# A nanobody against an antibiotic biosynthesis monooxygenase

Our target is an antibiotic biosynthesis monooxygenase from Gammaproteobacteria, possibly one domain of it: MSAPDTPLVFYVKLQVKPERVQDWLDALHTLVDRMADEPAFVSCDLHRDAQDPTLFTLYERWNEASVEDFLAHQSTDYRAAYDALLPELLQRPREPQVLELLQSWR

Our starting binder is this nanobody: QVQLAESGGGLVQPGGSLRLSCSASGGLISYFVMGWYRQAPGKQRELVASISGYGRTRTNYADSVKGRFTISRDNVEKRVYLEMNNLKPEDTAVYYCNAFLYPLDYWGQGTQVTVSS

Structure prediction before any mutation:
């Protein structure tokens, strides 16, 4: 295991239309399968809210130095295809946050 | 970094028309899904229209504006437009330009549209 580093971290909340949850899950699975092959990819955790079955979160970690560097590498057909679907699948705009890792416990 | 600026809002009578424009800066704008959202006082921001940046053009419209509003984009000029026709008082809101490319969203500062007799 490499020494701990300070990855670029995203936390993304998505409120999916109830009737489109499976469509969104399929689209997300396709996207993440492609992203997982990228050299900078570290991890992506998908969670569903325990009380709201239409609320999901993504916790993503990437080996990139900054948001600007990350975005420069995001011109991929599979990201664009996923993004094109979101206005149709979501109840409201997704809520991304850029996070700073302060501490990890194992 | 993406920056967005809206223009074209204003006061208009019912049945009137407006054209909103959003200028975008930043490298990858042709890949971004662009859109217009609106927010009336006391309500949540809602989708008005969106247009894809990649592949076949995909548009999405709120049911309340279908047939009255048209979204378009110009990737050379890095602009997105909203043609609003047959405006109604319920269209009164702040209109926000939105651009998103996984996993981030960018928003303009908003432009007020008021439909009042």
């Amino acid at each position: 295991m490499s020494a701990p580093d300070t990855p670029l971290v995203f936390y993304v909340k998505l409120q999916v239309k109830p009737e489109r949850v499976q469509d969104w899950l399929d689209a997300l699975h396709t996207l993440v399968d492609r992203m997982a092959d990228e050299p900078a990819f570290v991890s992506c955790d998908l969670h569903r809210d325990a009380q709201d079955p239409t609320l999901f979160t993504l916790y993503e970690r990437w080996n990139e130095a900054s948001v600007e560097d990350f975005l420069a590498h995001q011109s991929t057909d599979y990201r664009a295809a996923y993004d094109a679907l979101l206005p149709e699948l979501l109840q409201r705009p997704r809520e991304p946050q850029v996070l700073e890792l302060l501490q990890s416990w194992r | 970094q993406v920056q967005l600026a809206e223009s074209g809002g204003g006061l208009v009578q019912p049945g009137g028309s407006l054209r909103l424009s959003c200028s975008a800066s930043g490298g990858l704008i042709s890949y971004f899904v662009m859109g217009w959202y609106r927010q009336a006082p006391g309500k949540q921001r809602e989708l008005v229209a969106s247009i894809s940046g990649y592949g076949r053009t995909r548009t999405n419209y709120a049911d309340s504006v279908k047939g009255r509003f048209t979204i378009s984009r110009d990737n050379v000029e890095k602009r997105v437009y909203l043609e609003m026709n047959n405006l109604k008082p319920e269209d009164t809101a702040v209109y926000y330009c939105n651009a998103f490319l996984y996993p981030l969203d960018y928003w303009g500062q908003g432009t007020q549209v008021t439909v009042s007799s």

The site combines a helical stretch of the target, from Val67 to Glu88, with strand residues such as Phe10, Glu60 and Pro96, and loop residues Pro93 and Arg94. Numbering is sequential along each chain, without an antibody scheme. Every structure and every effect on binding here comes from computation, with nothing measured. We compare each variant with the incumbent, the best design so far.

## CDR1 and CDR2 beside the helices

We begin in the binder's CDR1, with Leu28 to Ile and Tyr31 to Lys. The result is a large predicted gain. Leu28 only grazes the target, and Ile28 makes no lasting contact. Tyr31 rests on target Ser75 and Ala80, whereas Lys31 just brushes Ser75. The pose shifts, and binder Tyr54 gains hydrogen bonds to the backbone of target Ser75 and Thr76. Removing the ring may allow a better seating, though neither replacement is tested alone. This becomes the incumbent.

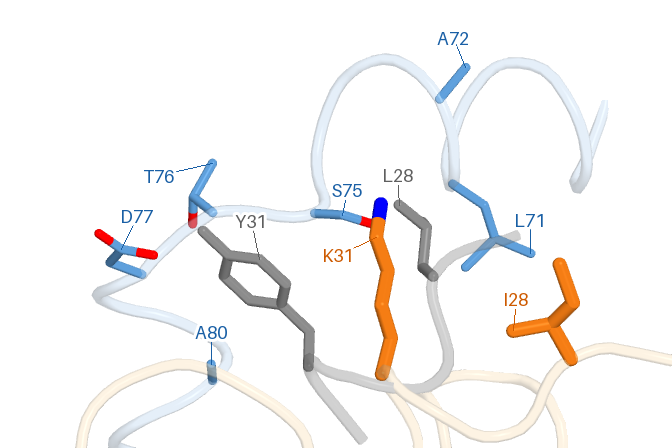
Tyr31 to Lys and Leu28 to Ile near target Leu71, Ser75 and Ala80, with old side chains gray, new ones orange and target residues blue. Only one of the repeated predictions is pictured each time, with dashes for its possible hydrogen bonds; a bond that most other predictions lack is treated as absent in the text.

In CDR2, Gly55 to Leu is computed to be unfavorable. The glycine has no stable contact. Leucine reaches target Asp77, a charged partner poorly suited to it, and binder Tyr54 loses those backbone hydrogen bonds. That trade may explain the loss, and we keep glycine.

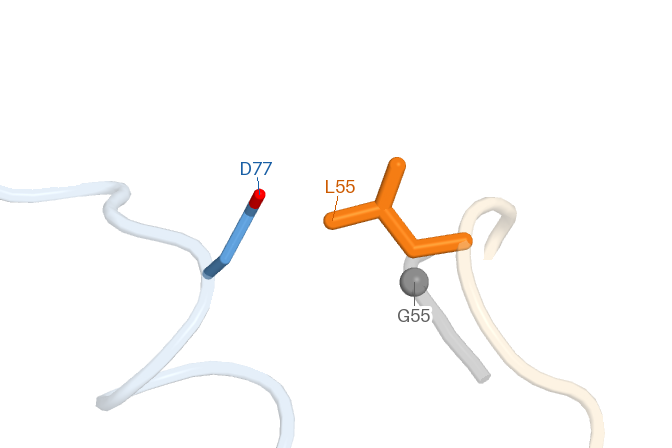
Gly55 to Leu beside target Asp77.

## CDR3 and the strand surface

Now take Phe100 to Thr, Tyr102 to Phe and Pro103 to Asp, all in CDR3. Together they give a large predicted loss. In the incumbent, Phe100 lies against target Arg94 and Pro96, Tyr102 hydrogen-bonds to target Glu60, and Pro103 sits among target Phe10, Val67, Phe70 and Val98. The variant has no reliable pose to inspect. Aspartate seems ill suited to that hydrophobic patch, but we cannot apportion blame.

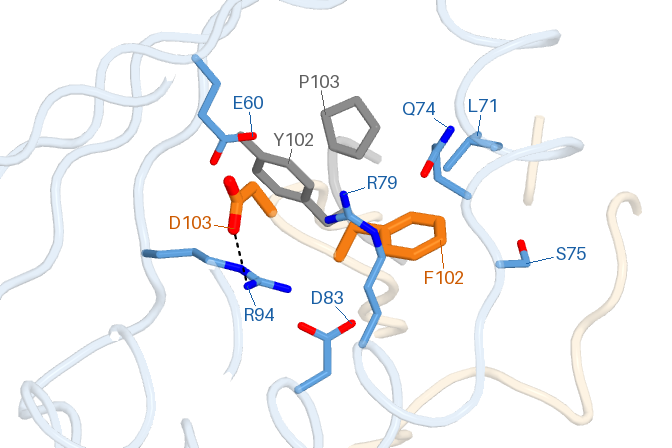
Tyr102 to Phe and Pro103 to Asp, with target residues including Glu60, Arg79, Asp83 and Arg94.

Tyr102 to Gly, on its own, is computed to be favorable. The tyrosine's bond to target Glu60 goes, along with its packing on Phe10, Val12, Phe70, Arg79 and Pro96. The pose shifts, and the glycine backbone hydrogen-bonds to target Asp83 and Arg94, while binder Phe100 regains an earlier contact with Asp83. Plausibly, the loop settles better without a side chain here, even one that makes extensive contacts. We carry Gly102 forward.

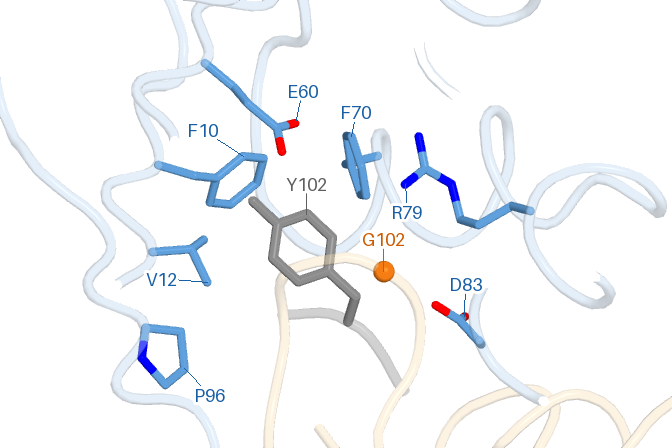
Tyr102 to Gly, with target Phe10, Glu60, Phe70, Arg79 and Asp83.

## Around target Asp83 and Arg94

One replacement in each binder loop, Val33 to Leu, Ser52 to Thr and Phe100 to Trp, is computed to be strongly unfavorable. Leu33 adds target Pro87 to its contact with Asp83, but Thr52 loosens from target Ala84. Trp100 keeps target Leu86, Pro87 and Arg94 while losing Asp83. Each side chain grows, so crowding is a possible cause. The incumbent stands.

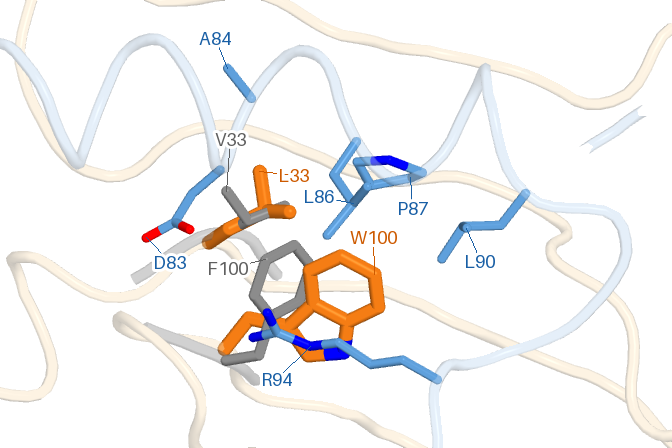
Phe100 to Trp and Val33 to Leu near target Asp83, Leu86, Pro87 and Arg94.

For Asp105 to Phe, in CDR3, the predicted loss is large. Aspartate forms a salt bridge with target Arg94 and touches Pro96. Phenylalanine cannot pair with that charge, and it ends up against target Leu71, Thr76 and Arg79 in a different pose. The salt bridge probably helps orient the binder, and Asp105 stays.

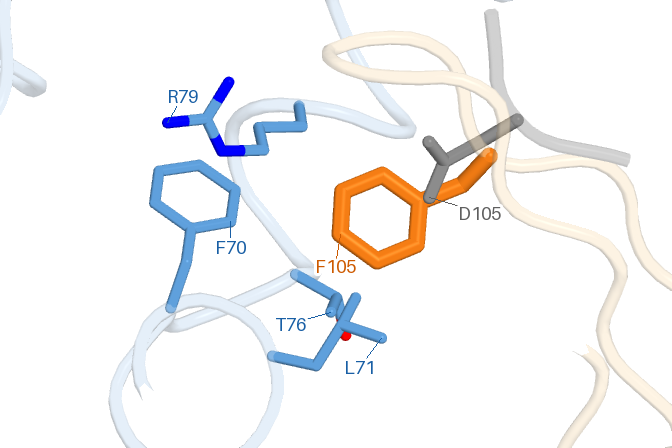
Asp105 to Phe near target Leu71, Thr76 and Arg79, with the old binder overlaid on the new pose.

Pairing Lys31 to Arg with Gly102 to Tyr brings a predicted loss. Arg31 hydrogen-bonds to target Ser75, whose backbone the lysine engages. Tyr102 recovers its old packing and its bond to target Glu60, but gives up the backbone bonds to Asp83 and Arg94, and the pose shifts. This agrees with the earlier preference for glycine, although Arg31 may contribute. We keep neither.

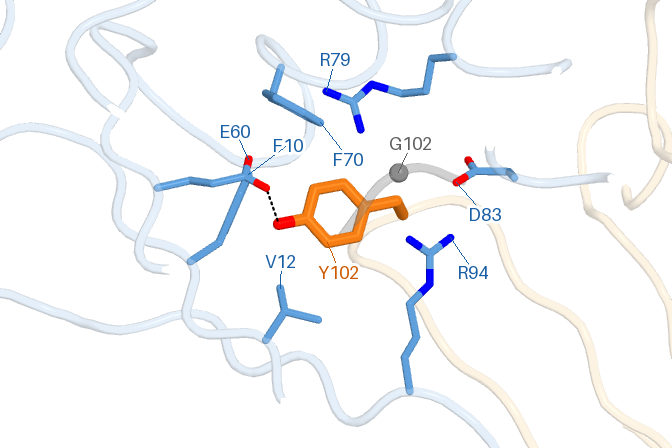
Gly102 to Tyr among target Phe10, Glu60, Arg79, Asp83 and Arg94.

## The helical face, from Asp77 to Glu88

Arg58 to Tyr, in CDR2, is computed to be about neutral. Arginine lies along target Ala84 and Leu85 and forms a salt bridge with Glu88. Tyrosine retains only Ala84, while framework Arg45 picks up target Pro93. This salt bridge therefore looks dispensable, but with no gain the incumbent keeps Arg58.

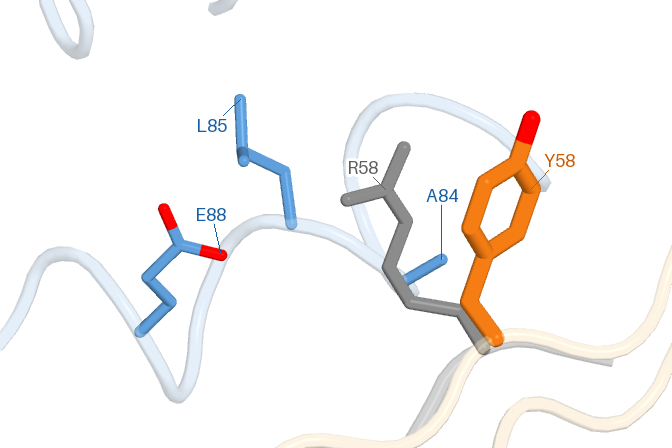
Arg58 to Tyr beside target Ala84, Leu85 and Glu88.

Lys31 to Arg, Arg58 to Trp and Leu104 to Glu together are computed to be strongly unfavorable. No dependable pose emerges. The first two alter the contacts with target Ser75 and Glu88. The third puts a charge where CDR3 leucine nestles among target Phe10, Val67, Phe70 and Leu71. Burying a carboxylate is costly, which makes Glu104 a suspect, though an unproven one.

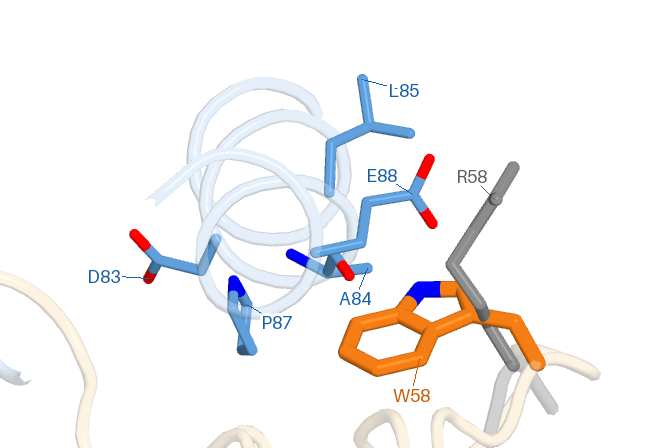
Arg58 to Trp near target Ala84, Leu85 and Glu88, with the variant overlaid on the earlier pose.

With Tyr54 to Arg and Gly102 to Ala, we get a large predicted loss. Tyr54 covers target Asp77 and Ala80, but arginine finds no lasting partner, despite the nearby negative charge. Ala102 touches target Tyr82, and its backbone bonds to Arg79 and Asp83, leaving Arg94 to the backbone of binder Leu104. Either the lost CDR2 packing or the rearranged CDR3 bonds could be responsible. Both replacements are dropped.

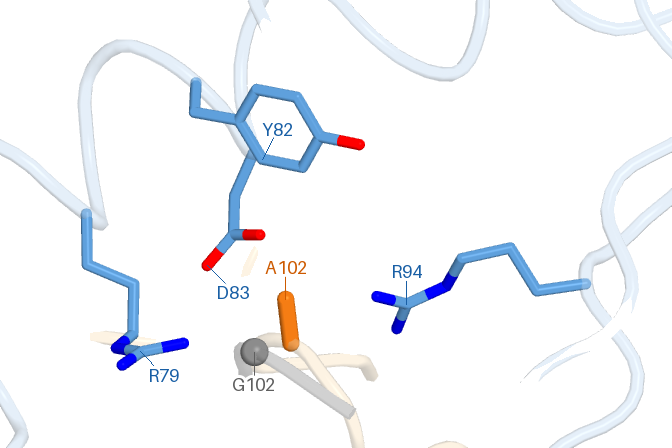
Gly102 to Ala, with target Arg79, Tyr82, Asp83 and Arg94.

## CDR3 between helix and strands

Phe100 to Gly is computed to be strongly unfavorable. The ring spans target Asp83, Leu86, Pro87 and Arg94, whereas glycine barely reaches Asp83 and Arg94. A new contact between binder Val33 and target Ala84 does not compensate. Since this replacement comes alone, it is good evidence that the ring fills a space that matters.

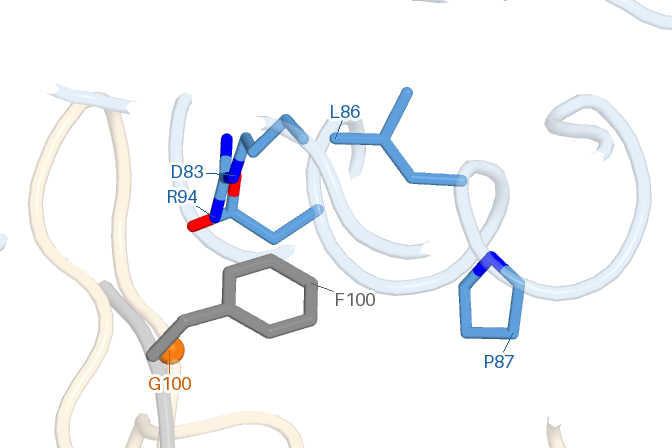
Phe100 to Gly amid target Asp83, Leu86, Pro87 and Arg94.

What about Gly102 to Glu? It gives a predicted loss. Glutamate forms a salt bridge with target Arg79 and packs against target Leu31 and Tyr82, but it also approaches the like charge of target Glu60. As with alanine, its backbone bonds to Arg79 and Asp83 instead of Asp83 and Arg94. Repulsion may add to a general cost of placing a side chain here, so glycine stays.

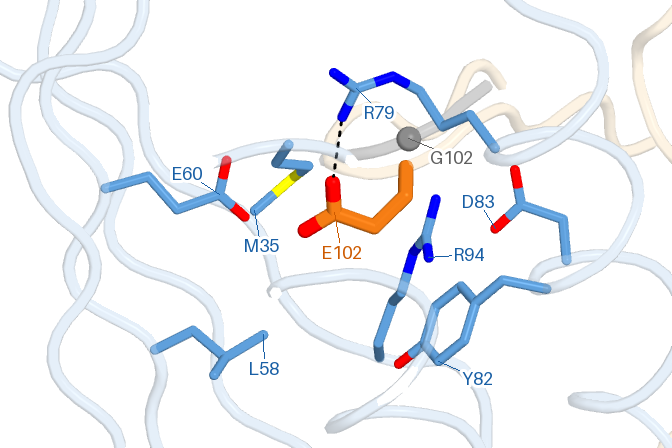
Gly102 to Glu near target Glu60, Arg79, Tyr82 and Asp83.

Leu104 to Tyr produces a large predicted loss. Leucine fits against target Phe10, Val67, Phe70 and Leu71, while the tyrosine variant cannot be placed with confidence. A rigid ring with a polar tip may suit this patch poorly, but we have no new contacts to confirm that.

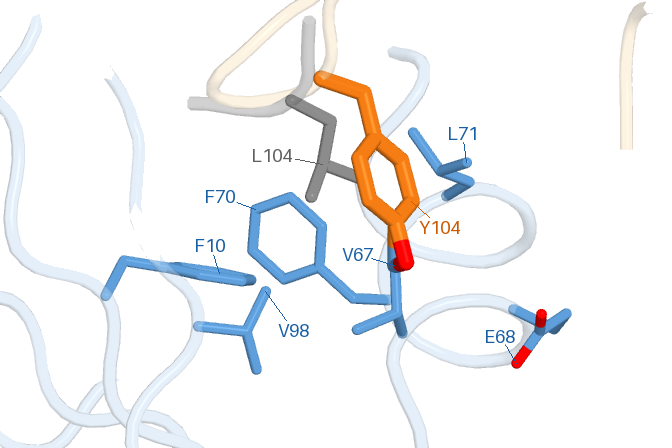
Leu104 to Tyr, with target Phe10, Val67, Phe70 and Leu71.

The combination of Lys31 to Tyr, Gly102 to Trp and Asp105 to Leu is computed to be strongly unfavorable. Again the pose is uncertain. The variant removes the lysine that bonds to target Ser75, adds bulk at the glycine, and deletes the charge that pairs with target Arg94. Earlier variants give us reason to suspect each, and we keep none.

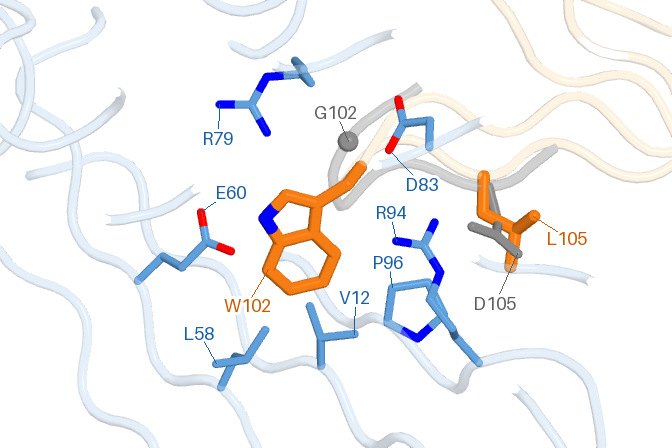
Gly102 to Trp and Asp105 to Leu near target Glu60, Asp83 and Arg94, with the variant overlaid on the earlier pose.

## Target Ala80 and the Phe10 patch

Ser52 to Gly and Arg56 to Val in CDR2, with Leu104 to Ile in CDR3, give a predicted gain. Gly52 eases away from target Ala84. Val56 settles on target Ala80, a natural nonpolar partner, where arginine has no steady contact. Ile104 keeps leucine's partners. Elsewhere, binder Phe32, Val33 and Arg45 gain target Leu71, Ala84 and Pro93 respectively, while binder Tyr54 leaves Asp77. Better nonpolar packing may explain the gain, but the credit is shared, and all three enter the incumbent.

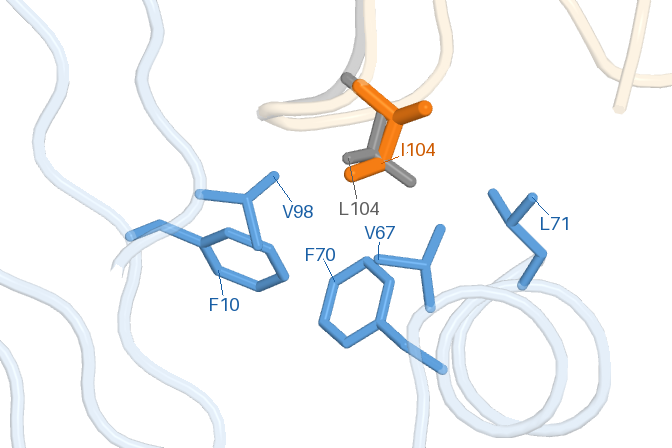
Leu104 to Ile against target Phe10, Val67, Phe70 and Leu71.

Within CDR3, Pro103 to Leu, Ile104 to Phe and Tyr106 to Arg are computed to be strongly unfavorable. Leu103 keeps target Phe10 but trades Phe70 for Val12 and Pro96. Phe104 keeps only Leu71 of its former target partners, moving toward Pro96 and Val98. Tyr106 skims target Leu71, and Arg106 holds no contact. Binder Phe100 also loses target Arg94. The larger side chains at 103 and 104 may displace the loop, and the incumbent stands.

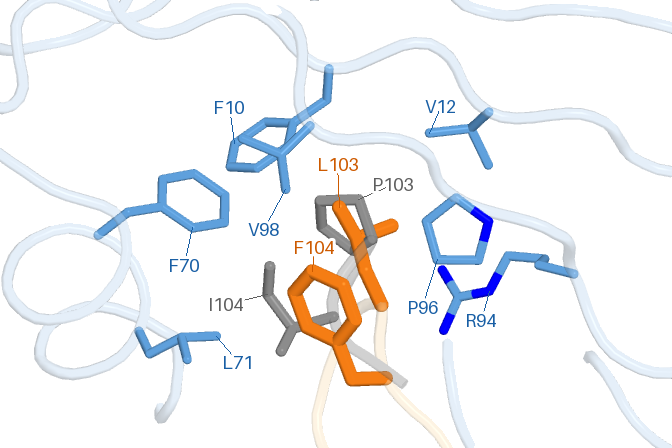
Ile104 to Phe and Pro103 to Leu near target Phe10, Phe70, Leu71 and Pro96.

## The whole interface

The best design overall carries Ile28, Lys31, Gly52, Val56, Gly102 and Ile104: QVQLAESGGGLVQPGGSLRLSCSASGGIISKFVMGWYRQAPGKQRELVASIGGYGVTRTNYADSVKGRFTISRDNVEKRVYLEMNNLKPEDTAVYYCNAFLGPIDYWGQGTQVTVSS

It shows a large predicted gain over the start, and its modelled interface is confident.

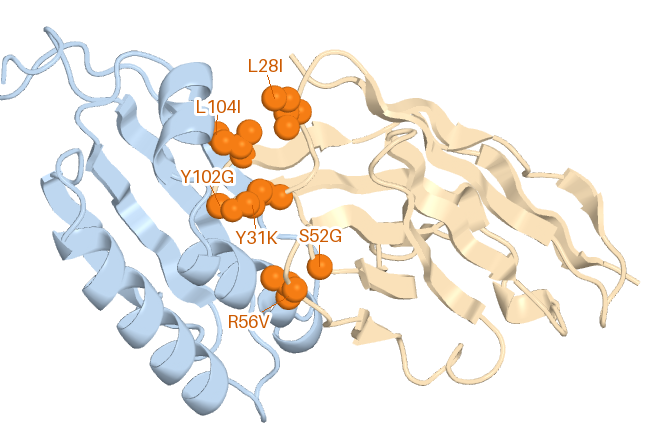
The final complex, with the target pale blue, the binder pale orange and side chains that differ from the start as orange spheres.

So what does this target want? The predictions favor an interface carried by the binder's CDR3. Phe100 supplies a ring against target Leu86, Pro87 and Arg94. Gly102 offers bare backbone to target Asp83 and Arg94. Pro103 and an aliphatic residue at 104 cover the hydrophobic patch around target Phe10 and Phe70, and Asp105 pairs with target Arg94.

Around that core, the favored design has Lys31 by target Ser75 and Asp77, and Val56 on target Ala80, though both arrive with other replacements. Binder position 58 accepts arginine or tyrosine.

The predictions argue against leucine at binder position 55, stripping the ring from 100, adding a side chain at 102, putting an aromatic ring or probably a charge at 104, and replacing the acid at 105 with a hydrophobic residue.